Target, hydrogenase-2 operon protein HybG: MCLAVPGKVIEINDTKASIEVGNVKREVYVQLVPEVKLGDYVLVHAGCAIEIVDEEEALKTLEILKEFAEDEIC

Starting antibody Fv, numbered sequentially along each chain: VH: QVQLQESGPGLVKPSQTLSLTCSFSGFSLSTIGVAVGWIRQPSGKGLEWLAHIDYKDEKSYNPSLKSRLTISKDTSKNQVSLKITSVTAADTAVYFCAHLNTRERNFDYWGQGTLVTVSS VL: DIQMTQSTSSLSASVGDRVTITCRASQSINKALNWYQQKPGKAVKLLIYYASLLGSGVPSRFSGSGSGTDYTLTISSLQQEDFATYFCQQTRSTPWTFGQGTKLEIK

Predicted starting complex, target first:
Amino acid sequence: MCLAVPGKVIEINDTKASIEVGNVKREVYVQLVPEVKLGDYVLVHAGCAIEIVDEEEALKTLEILKEFAEDEIC
Amino acid sequence: QVQLQESGPGLVKPSQTLSLTCSFSGFSLSTIGVAVGWIRQPSGKGLEWLAHIDYKDEKSYNPSLKSRLTISKDTSKNQVSLKITSVTAADTAVYFCAHLNTRERNFDYWGQGTLVTVSS
Amino acid sequence: DIQMTQSTSSLSASVGDRVTITCRASQSINKALNWYQQKPGKAVKLLIYYASLLGSGVPSRFSGSGSGTDYTLTISSLQQEDFATYFCQQTRSTPWTFGQGTKLEIK
């Protein structure tokens, strides 16, 4: 069982964005979430941001994942 | 090249409606992530955000002024309009329109501004 | 509403100086902070967005930093054309509010 980690959008360039998960940066496509803004949290599937998640919920998820970091995070 | 130009009446009497038009070129309000906003600056004072309207016709208003403001667009004419009802001397200011990048949430191109004076 | 405070309304400096302008938010704004330059008779210019990202065509002598409630704009070596009024703006929540401005004058 894997828990998905929300990534924070830190840069946007047209159809691409950089997200940050922990200290790791990844490039993702954002065509499926055209309303995305800098600072939003997104879920990623197959290199695409597929959903903007609520910031408060994302922060709660990240707090929870600290408890699971040793054995359940994909 | 992105350009915006404000036009307005210059002088308006108290209690009347102030009508402003922003004419722009070099971008379209049909483009995803694009909006046009209005900002004003009373003489010797800071900047005050008034409203913006985006490509989806979604409108945001400064709550302190919302009852008096109406923003609208005409995408085919590359124009955005702002009306302010029941004006007073407190509405005397330079009025700017500006291109808003809704993803970055910044006003990256501004017009030169137009002075509107409310006086009897 | 989030109030933005620029504690210094006027600042004197000489060409070549390093200048720092500060801006404080009344609550955390998570880097949703822009800097603008205003000169008489000219259009307002975006300098910095999202606290530290450089606007298009903006010289690299301009930089921004900060997080939470405290933000700074830095001009590393002041040029003659940099004498202007500088405004910060938060975009964390509506109404989007501006600081009162800091006027940078020739010493």

All structures and binding effects described here were computed, not measured.

## Variant 1: VH R105Y

The swap VH R105Y, in CDR-H3, was predicted to bind more tightly than the starting design. VH Arg105 had rested against target Lys37 and hydrogen-bonded to the backbone of target Leu38. Tyrosine kept only the Lys37 contact, and VL Tyr50 lost touch with target Gly39.

In exchange, target Glu35 gained a hydrogen bond from VH Tyr55 and a salt bridge from VH Lys56, while the backbone of VH Thr102 hydrogen-bonded to target Lys37. The benefit may therefore have come from a resettling of the surrounding loops. This variant became the reference, the design on which further swaps were made and judged.

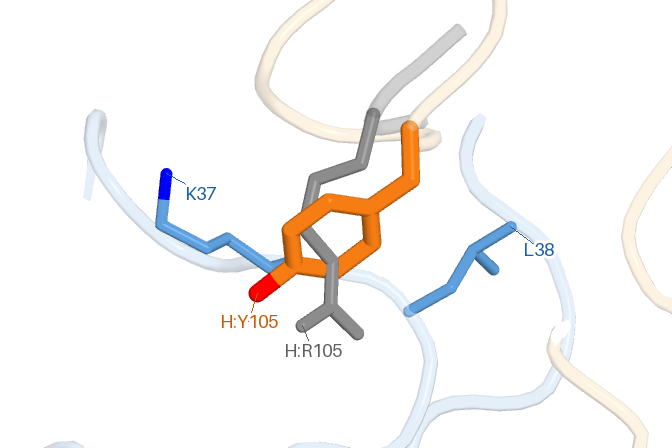
VH R105Y beside target Lys37 and Leu38, with the old side chain in gray, the new one in orange and target residues in blue. Dashes in these pictures mark polar contacts in a single prediction; the description keeps to bonds found in a majority of the models.

## Variant 2: VH E104A + VL L53F

Together, VH E104A + VL L53F scored far below the reference. VH Glu104 had lain against target Leu38, and VL Leu53, in CDR-L2, against target Glu11. The variant could not be placed reliably on the target, so its contacts were unknown. Alanine may have left a gap, or the rigid phenyl ring may have crowded the target strand. Neither swap was kept.

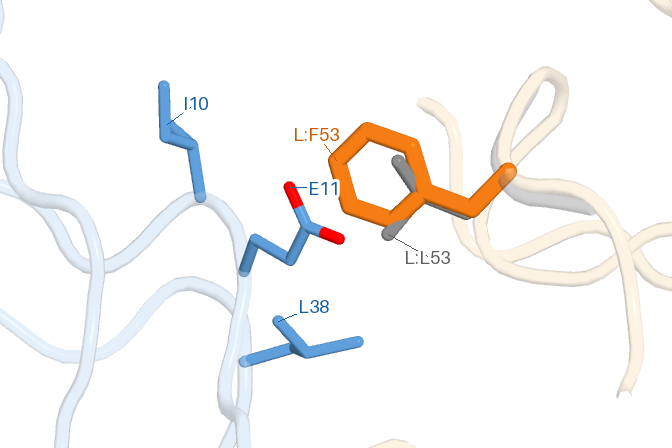
VL L53F laid onto the reference pose, near target Ile10, Glu11 and Leu38.

## Variant 3: VH R103Q

VH R103Q was computed to be strongly unfavorable and was set aside. In CDR-H3, VH Arg103 had touched target Ile12, hydrogen-bonded to the backbone of target Asp14, and paired its own backbone with that of target Leu38. No dependable complex emerged with glutamine. In this sequence background, the shorter, neutral side chain may have given up the reach to Asp14 without compensation.

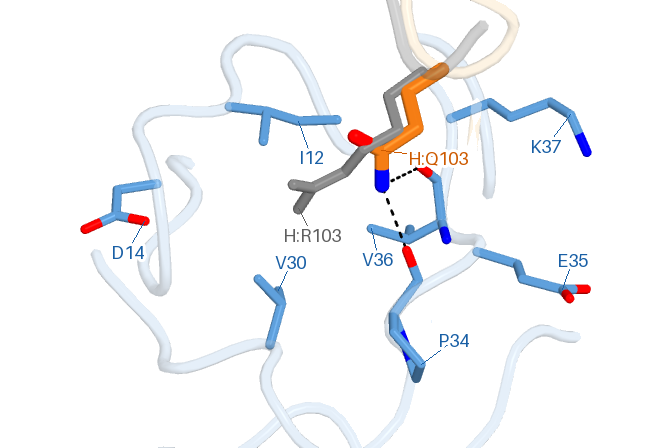
VH R103Q among target residues including Ile12, Asp14, Pro34 and Val36.

## Variant 4: VH R103W

With VH R103W, the antibody was predicted to bind much worse, and the reference stood. The model found no convincing arrangement to replace the contacts of VH Arg103 with target Ile12, Asp14 and Leu38. A broad, rigid indole was plausibly a poor match for a site where a slender side chain had reached the target backbone.

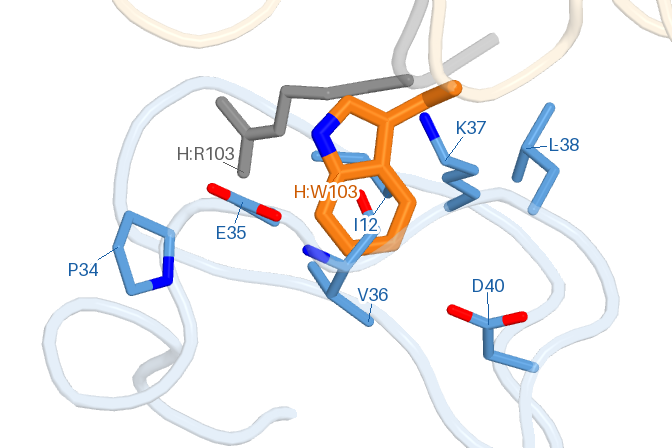
VH R103W superimposed on the reference pose, near target Ile12, Pro34, Val36 and Leu38.

## Variant 5: VH E104K

The charge reversal VH E104K scored above the reference. Like the glutamate, VH Lys104 lay against target Leu38, but it also touched target Ile12 and hydrogen-bonded to its backbone. Lysine offers a longer hydrocarbon stem and an amine that can donate to a backbone carbonyl, which a carboxylate cannot do. Either feature could have helped. The new reference carried VH E104K + R105Y.

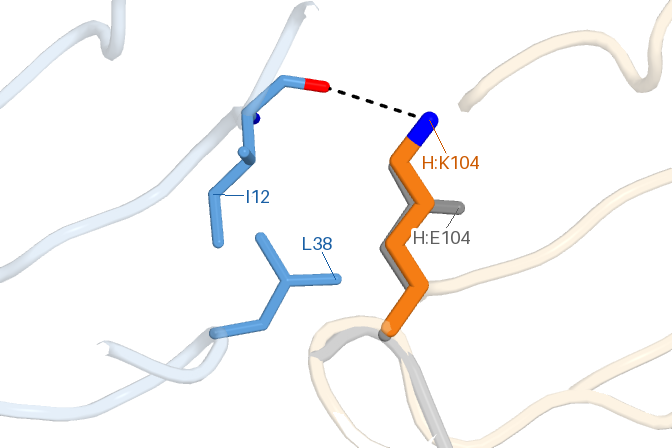
VH E104K with target Ile12 and Leu38.

## Variant 6: VH R103K + VL Y49E

The pair VH R103K + VL Y49E was predicted to bind far more weakly and was dropped. VH Arg103 had been hydrogen-bonding to the target backbone at Asp14 and Val36, while the framework residue VL Tyr49 leaned on target Leu38. The variant had no trustworthy binding geometry. Lysine lacks arginine's branched polar tip, and glutamate would put a charge beside a hydrophobic leucine, so either swap could have been responsible.

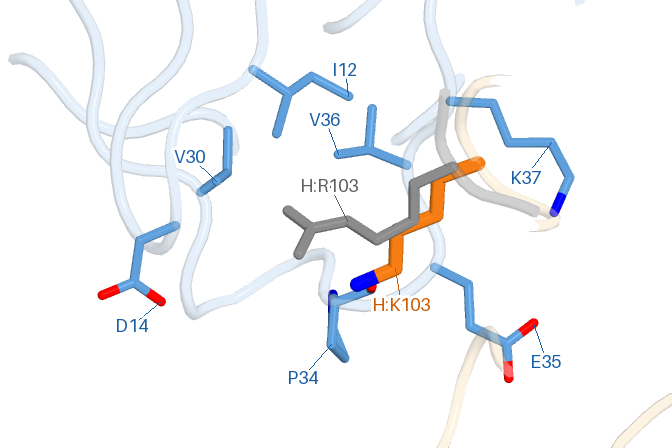
VH R103K laid onto the reference pose, near target Ile12, Asp14 and Val36.

## Variant 7: VH K56V

VH K56V, in CDR-H2, was computed to be unfavorable. VH Lys56 had formed a salt bridge with target Glu35, whereas the short, uncharged valine made no lasting contact. The hydrogen bond from VH Tyr55 to the same glutamate also disappeared. Losing these polar links probably explained the decline, and lysine was retained.

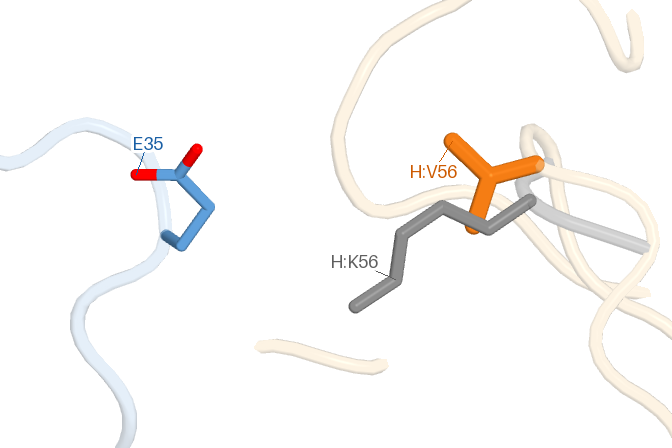
VH K56V with target Glu35.

## Variant 8: VH T102I + VH Y105F

Combining VH T102I + VH Y105F gave a design that scored far below the reference. Both CDR-H3 positions had faced target Lys37, with VH Thr102 only grazing it and VH Tyr105 resting against it. Each swap removed a hydroxyl, perhaps making the loop too nonpolar beside a charged residue or altering its shape. Without a reliable model of the complex, the cause stayed open, and both were discarded.

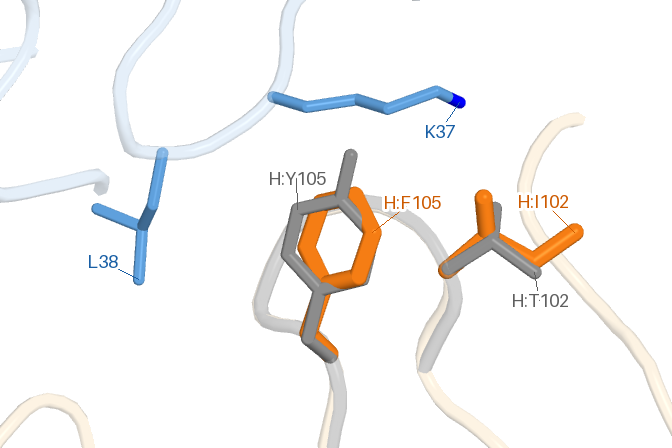
VH T102I + VH Y105F overlaid on the reference pose, beside target Lys37 and Leu38.

## Variant 9: VL Y50M

VL Y50M was predicted to bind much more weakly, so tyrosine stayed. In CDR-L2, VL Tyr50 had covered target Ile10 and Leu38, and the methionine variant found no well-defined placement. Since methionine is also hydrophobic, the result suggested that this patch favored something more specific, such as the flat face of a ring.

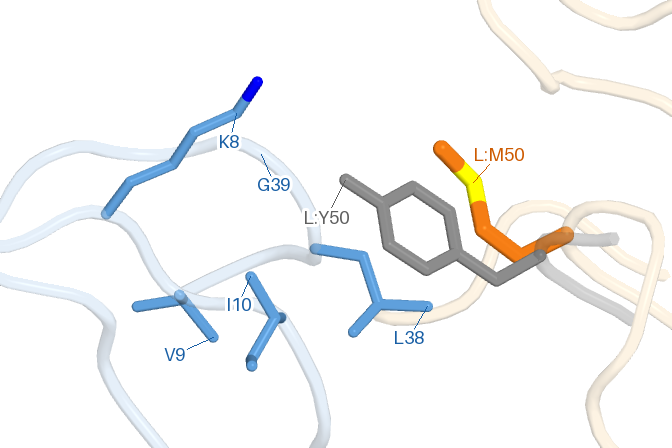
VL Y50M with target Lys8, Val9, Ile10, Leu38 and Gly39.

## Variant 10: VH R103Q + VH Y105Q

The double swap VH R103Q + VH Y105Q was predicted to bind better and became the reference, with VH Lys104 retained. VH Gln103 kept the contact with target Ile12 and the backbone pairing with target Leu38. In place of arginine's hydrogen bonds to target Asp14 and Val36, it bonded to the backbone of target Pro34 and nestled against Val36. VH Gln105 lay along target Lys37, as tyrosine had.

Elsewhere, VL Tyr50 regained target Gly39, and VL Arg92 formed a salt bridge with target Glu55. VH Ile32 left target Pro34, and hydrogen bonds were lost from VH Tyr55 to target Glu35 and from VH Lys104 to target Ile12.

VH R103Q alone had scored far below its reference in variant 3, so its effect appeared to depend on its neighbors. VH Gln105, VH Lys104 or both may have let the loop settle in a way that suited the shorter amide.

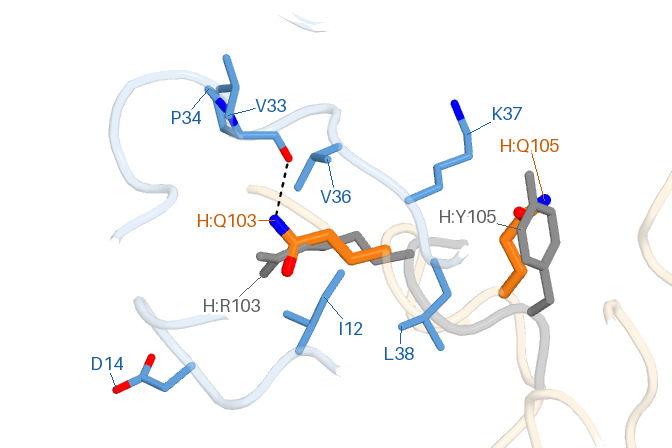
VH R103Q + VH Y105Q among target residues including Ile12, Pro34, Val36, Lys37 and Leu38.

## Variant 11: VH Q103Y + VL Y50I

VH Q103Y + VL Y50I was computed to be highly unfavorable and was not carried forward. VH Gln103 had fitted against target Ile12 and Val36, and VL Tyr50 had spanned target Ile10, Leu38 and Gly39. The new contacts could not be established. Earlier single swaps made both changes suspect, since one put a ring at VH 103 and the other removed the ring at VL 50.

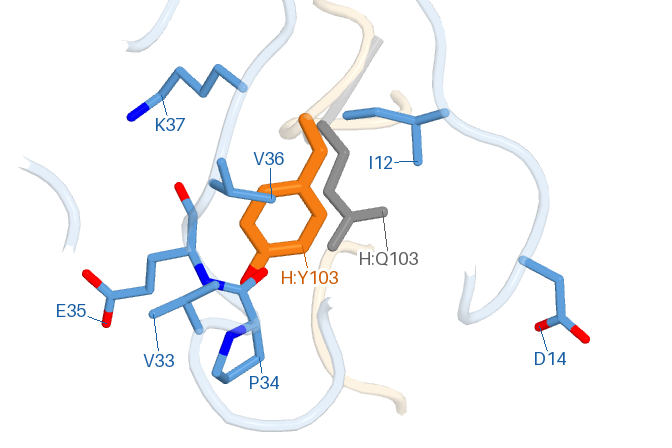
VH Q103Y laid onto the reference pose, near target Ile12, Pro34 and Val36.

## Variant 12: VH Q103W

On its own, VH Q103W scored far below the reference, and glutamine was kept. The swap removed the amide that had bonded to the backbone of target Pro34, and no credible complex was obtained. Tryptophan had now fared poorly in two backgrounds, supporting the inference that this site had little room for a bulky aromatic group.

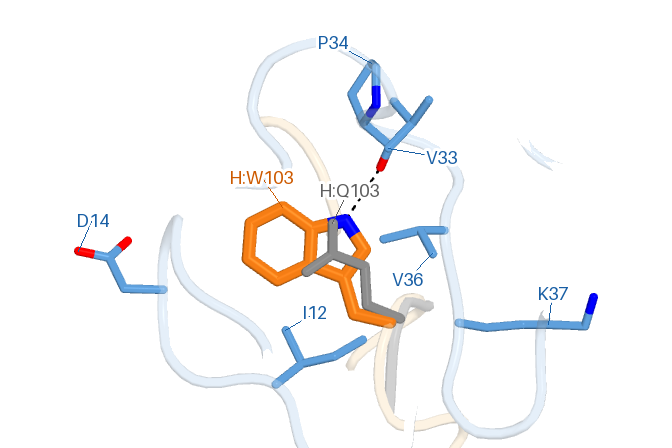
VH Q103W among target residues including Ile12, Val33, Pro34 and Val36.

## Variant 13: VH T102K + VL Y50A

The variant carrying VH T102K + VL Y50A was predicted to bind much worse and was abandoned. Its position on the target was uncertain. Alanine would leave bare much of the surface that VL Tyr50 had covered on target Ile10, Leu38 and Gly39. Lysine at VH 102 might also have been repelled by target Lys37, which threonine had merely brushed.

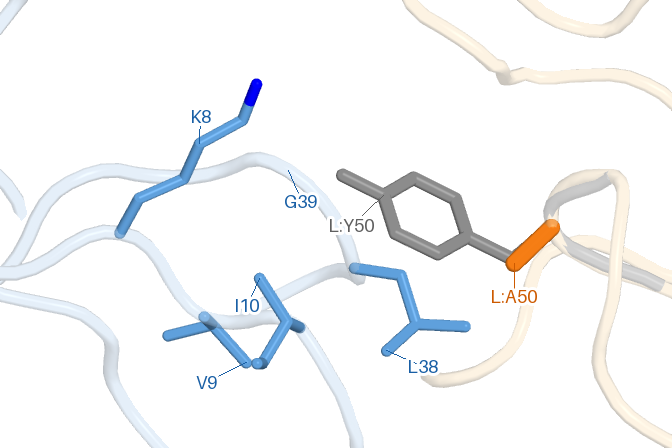
VL Y50A superimposed on the reference pose, near target Ile10, Leu38 and Gly39.

## Variant 14: VL Y49R + VL R92E

Much weaker binding was predicted for VL Y49R + VL R92E, leaving the reference unchanged. VL Tyr49 had contacted target Leu38, and VL Arg92, in CDR-L3, had paired with Glu55 on a target helix. No reliable structure showed what replaced them. The first swap brought charge to a hydrophobic contact and the second set like charges together, but their effects could not be separated.

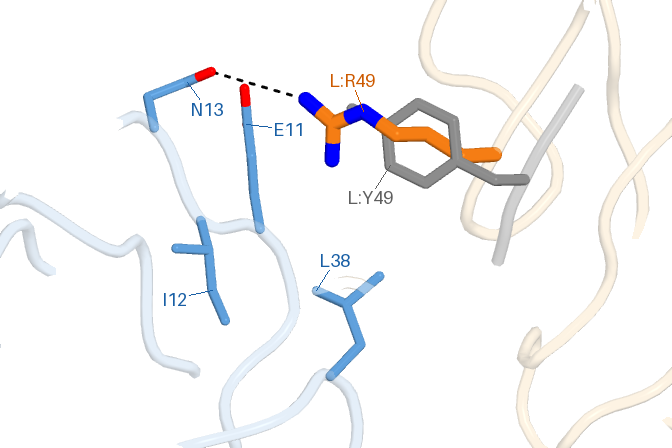
VL Y49R with target Glu11, Ile12, Asn13 and Leu38.

## Variant 15: VH Q105G

VH Q105G scored below the reference and was not adopted. Glutamine had lain along target Lys37, whereas glycine made no persistent contact. VH Gln103 also lost its packing against target Val36. The side chain at VH 105 thus seemed both to supply contact surface and to help hold the rest of CDR-H3 in place.

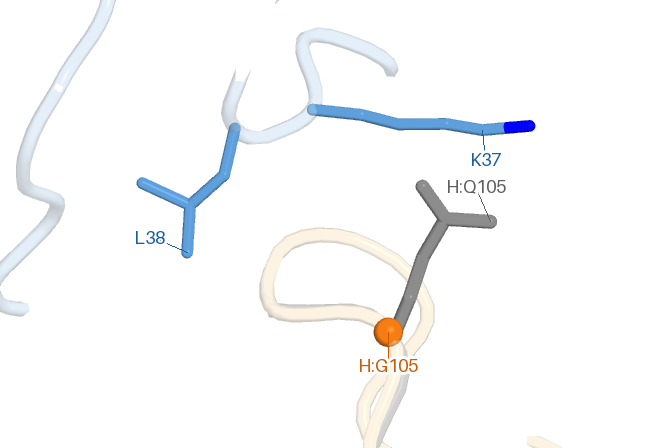
VH Q105G with target Lys37 and Leu38.

## Variant 16: VH K56F + VL L53T

The combination VH K56F + VL L53T was computed to be very unfavorable, and neither swap was retained. By this stage VH Lys56 had no stable target contact, so a lost salt bridge was not an evident explanation. VL Leu53 had touched target Glu11, and the smaller threonine may have covered it less well. The variant's binding mode was unresolved, and harm from the phenylalanine could not be excluded.

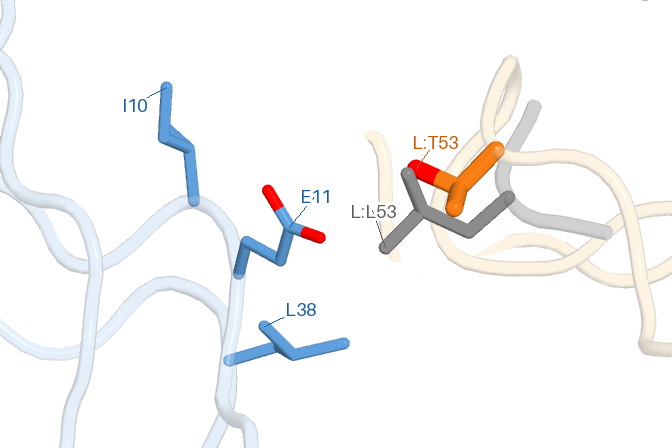
VL L53T with target Ile10, Glu11 and Leu38.

## Variant 17: VL S93N

VL S93N, in CDR-L3, was predicted to bind about as well as the reference. Neither serine nor asparagine engaged the target consistently, which fitted a neutral exchange of small polar residues. Serine was kept.

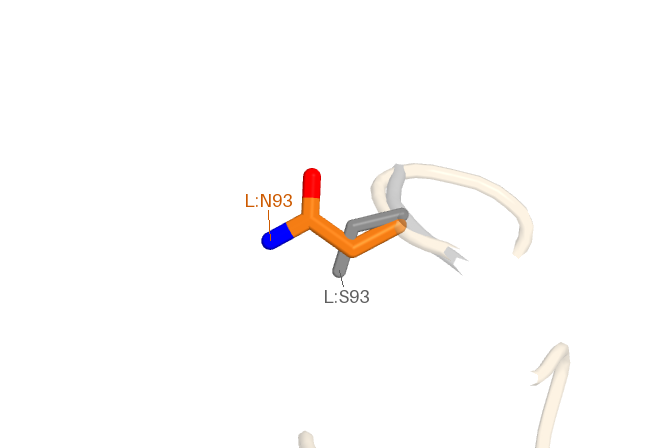
VL S93N, with no target residue close enough to be drawn.

## Final design

The best design was variant 10, which differed from the start by VH R103Q + E104K + R105Q. It was predicted to bind far more tightly than the starting antibody, although confidence in its modelled interface was only moderate.

Final sequence: VH: QVQLQESGPGLVKPSQTLSLTCSFSGFSLSTIGVAVGWIRQPSGKGLEWLAHIDYKDEKSYNPSLKSRLTISKDTSKNQVSLKITSVTAADTAVYFCAHLNTQKQNFDYWGQGTLVTVSS VL: DIQMTQSTSSLSASVGDRVTITCRASQSINKALNWYQQKPGKAVKLLIYYASLLGSGVPSRFSGSGSGTDYTLTISSLQQEDFATYFCQQTRSTPWTFGQGTKLEIK

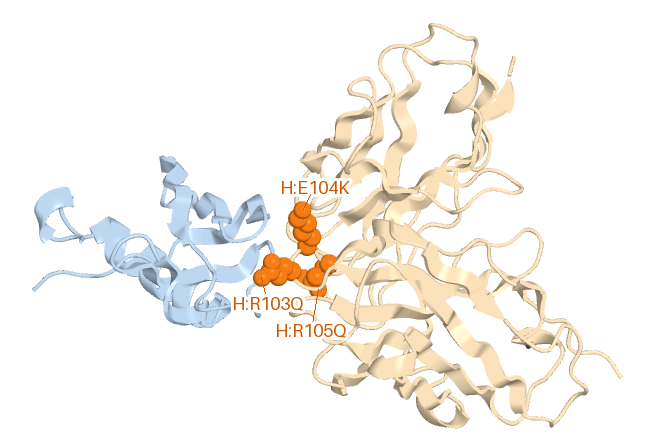
The whole final complex, with the target in pale blue, the antibody in pale orange and the side chains changed from the start as orange spheres.

## What the predictions favored

The modelled interface centered on target Leu38, in a loop, together with the strand bearing target Ile10 to Ile12. In CDR-H3, the predictions favored a slender, hydrogen-bond-donating side chain at VH 103, whose backbone paired with target Leu38. Arginine served in the earlier designs, and glutamine did so only alongside VH Lys104 and Gln105. Lysine was preferred to glutamate at VH 104, and VH 105 did best with a side chain long enough to lie along target Lys37.

In VL, the favored designs kept Tyr49 and Tyr50 against target Leu38, Leu53 against target Glu11, and a positive Arg92 opposite target Glu55. Of these, only VL Tyr50 was tested alone, so the case for the others was less direct.

The predictions argued against bulky rings at VH 103, glycine at VH 105, loss of the ring at VL 50, and removal of VH Lys56 while it paired with target Glu35. Paired swaps also cast doubt on charge at VL 49 and on larger residues at VH 102. Neighboring CDR-H3 positions were best judged together, because a swap computed to be unfavorable alone belonged to the most favorable combination.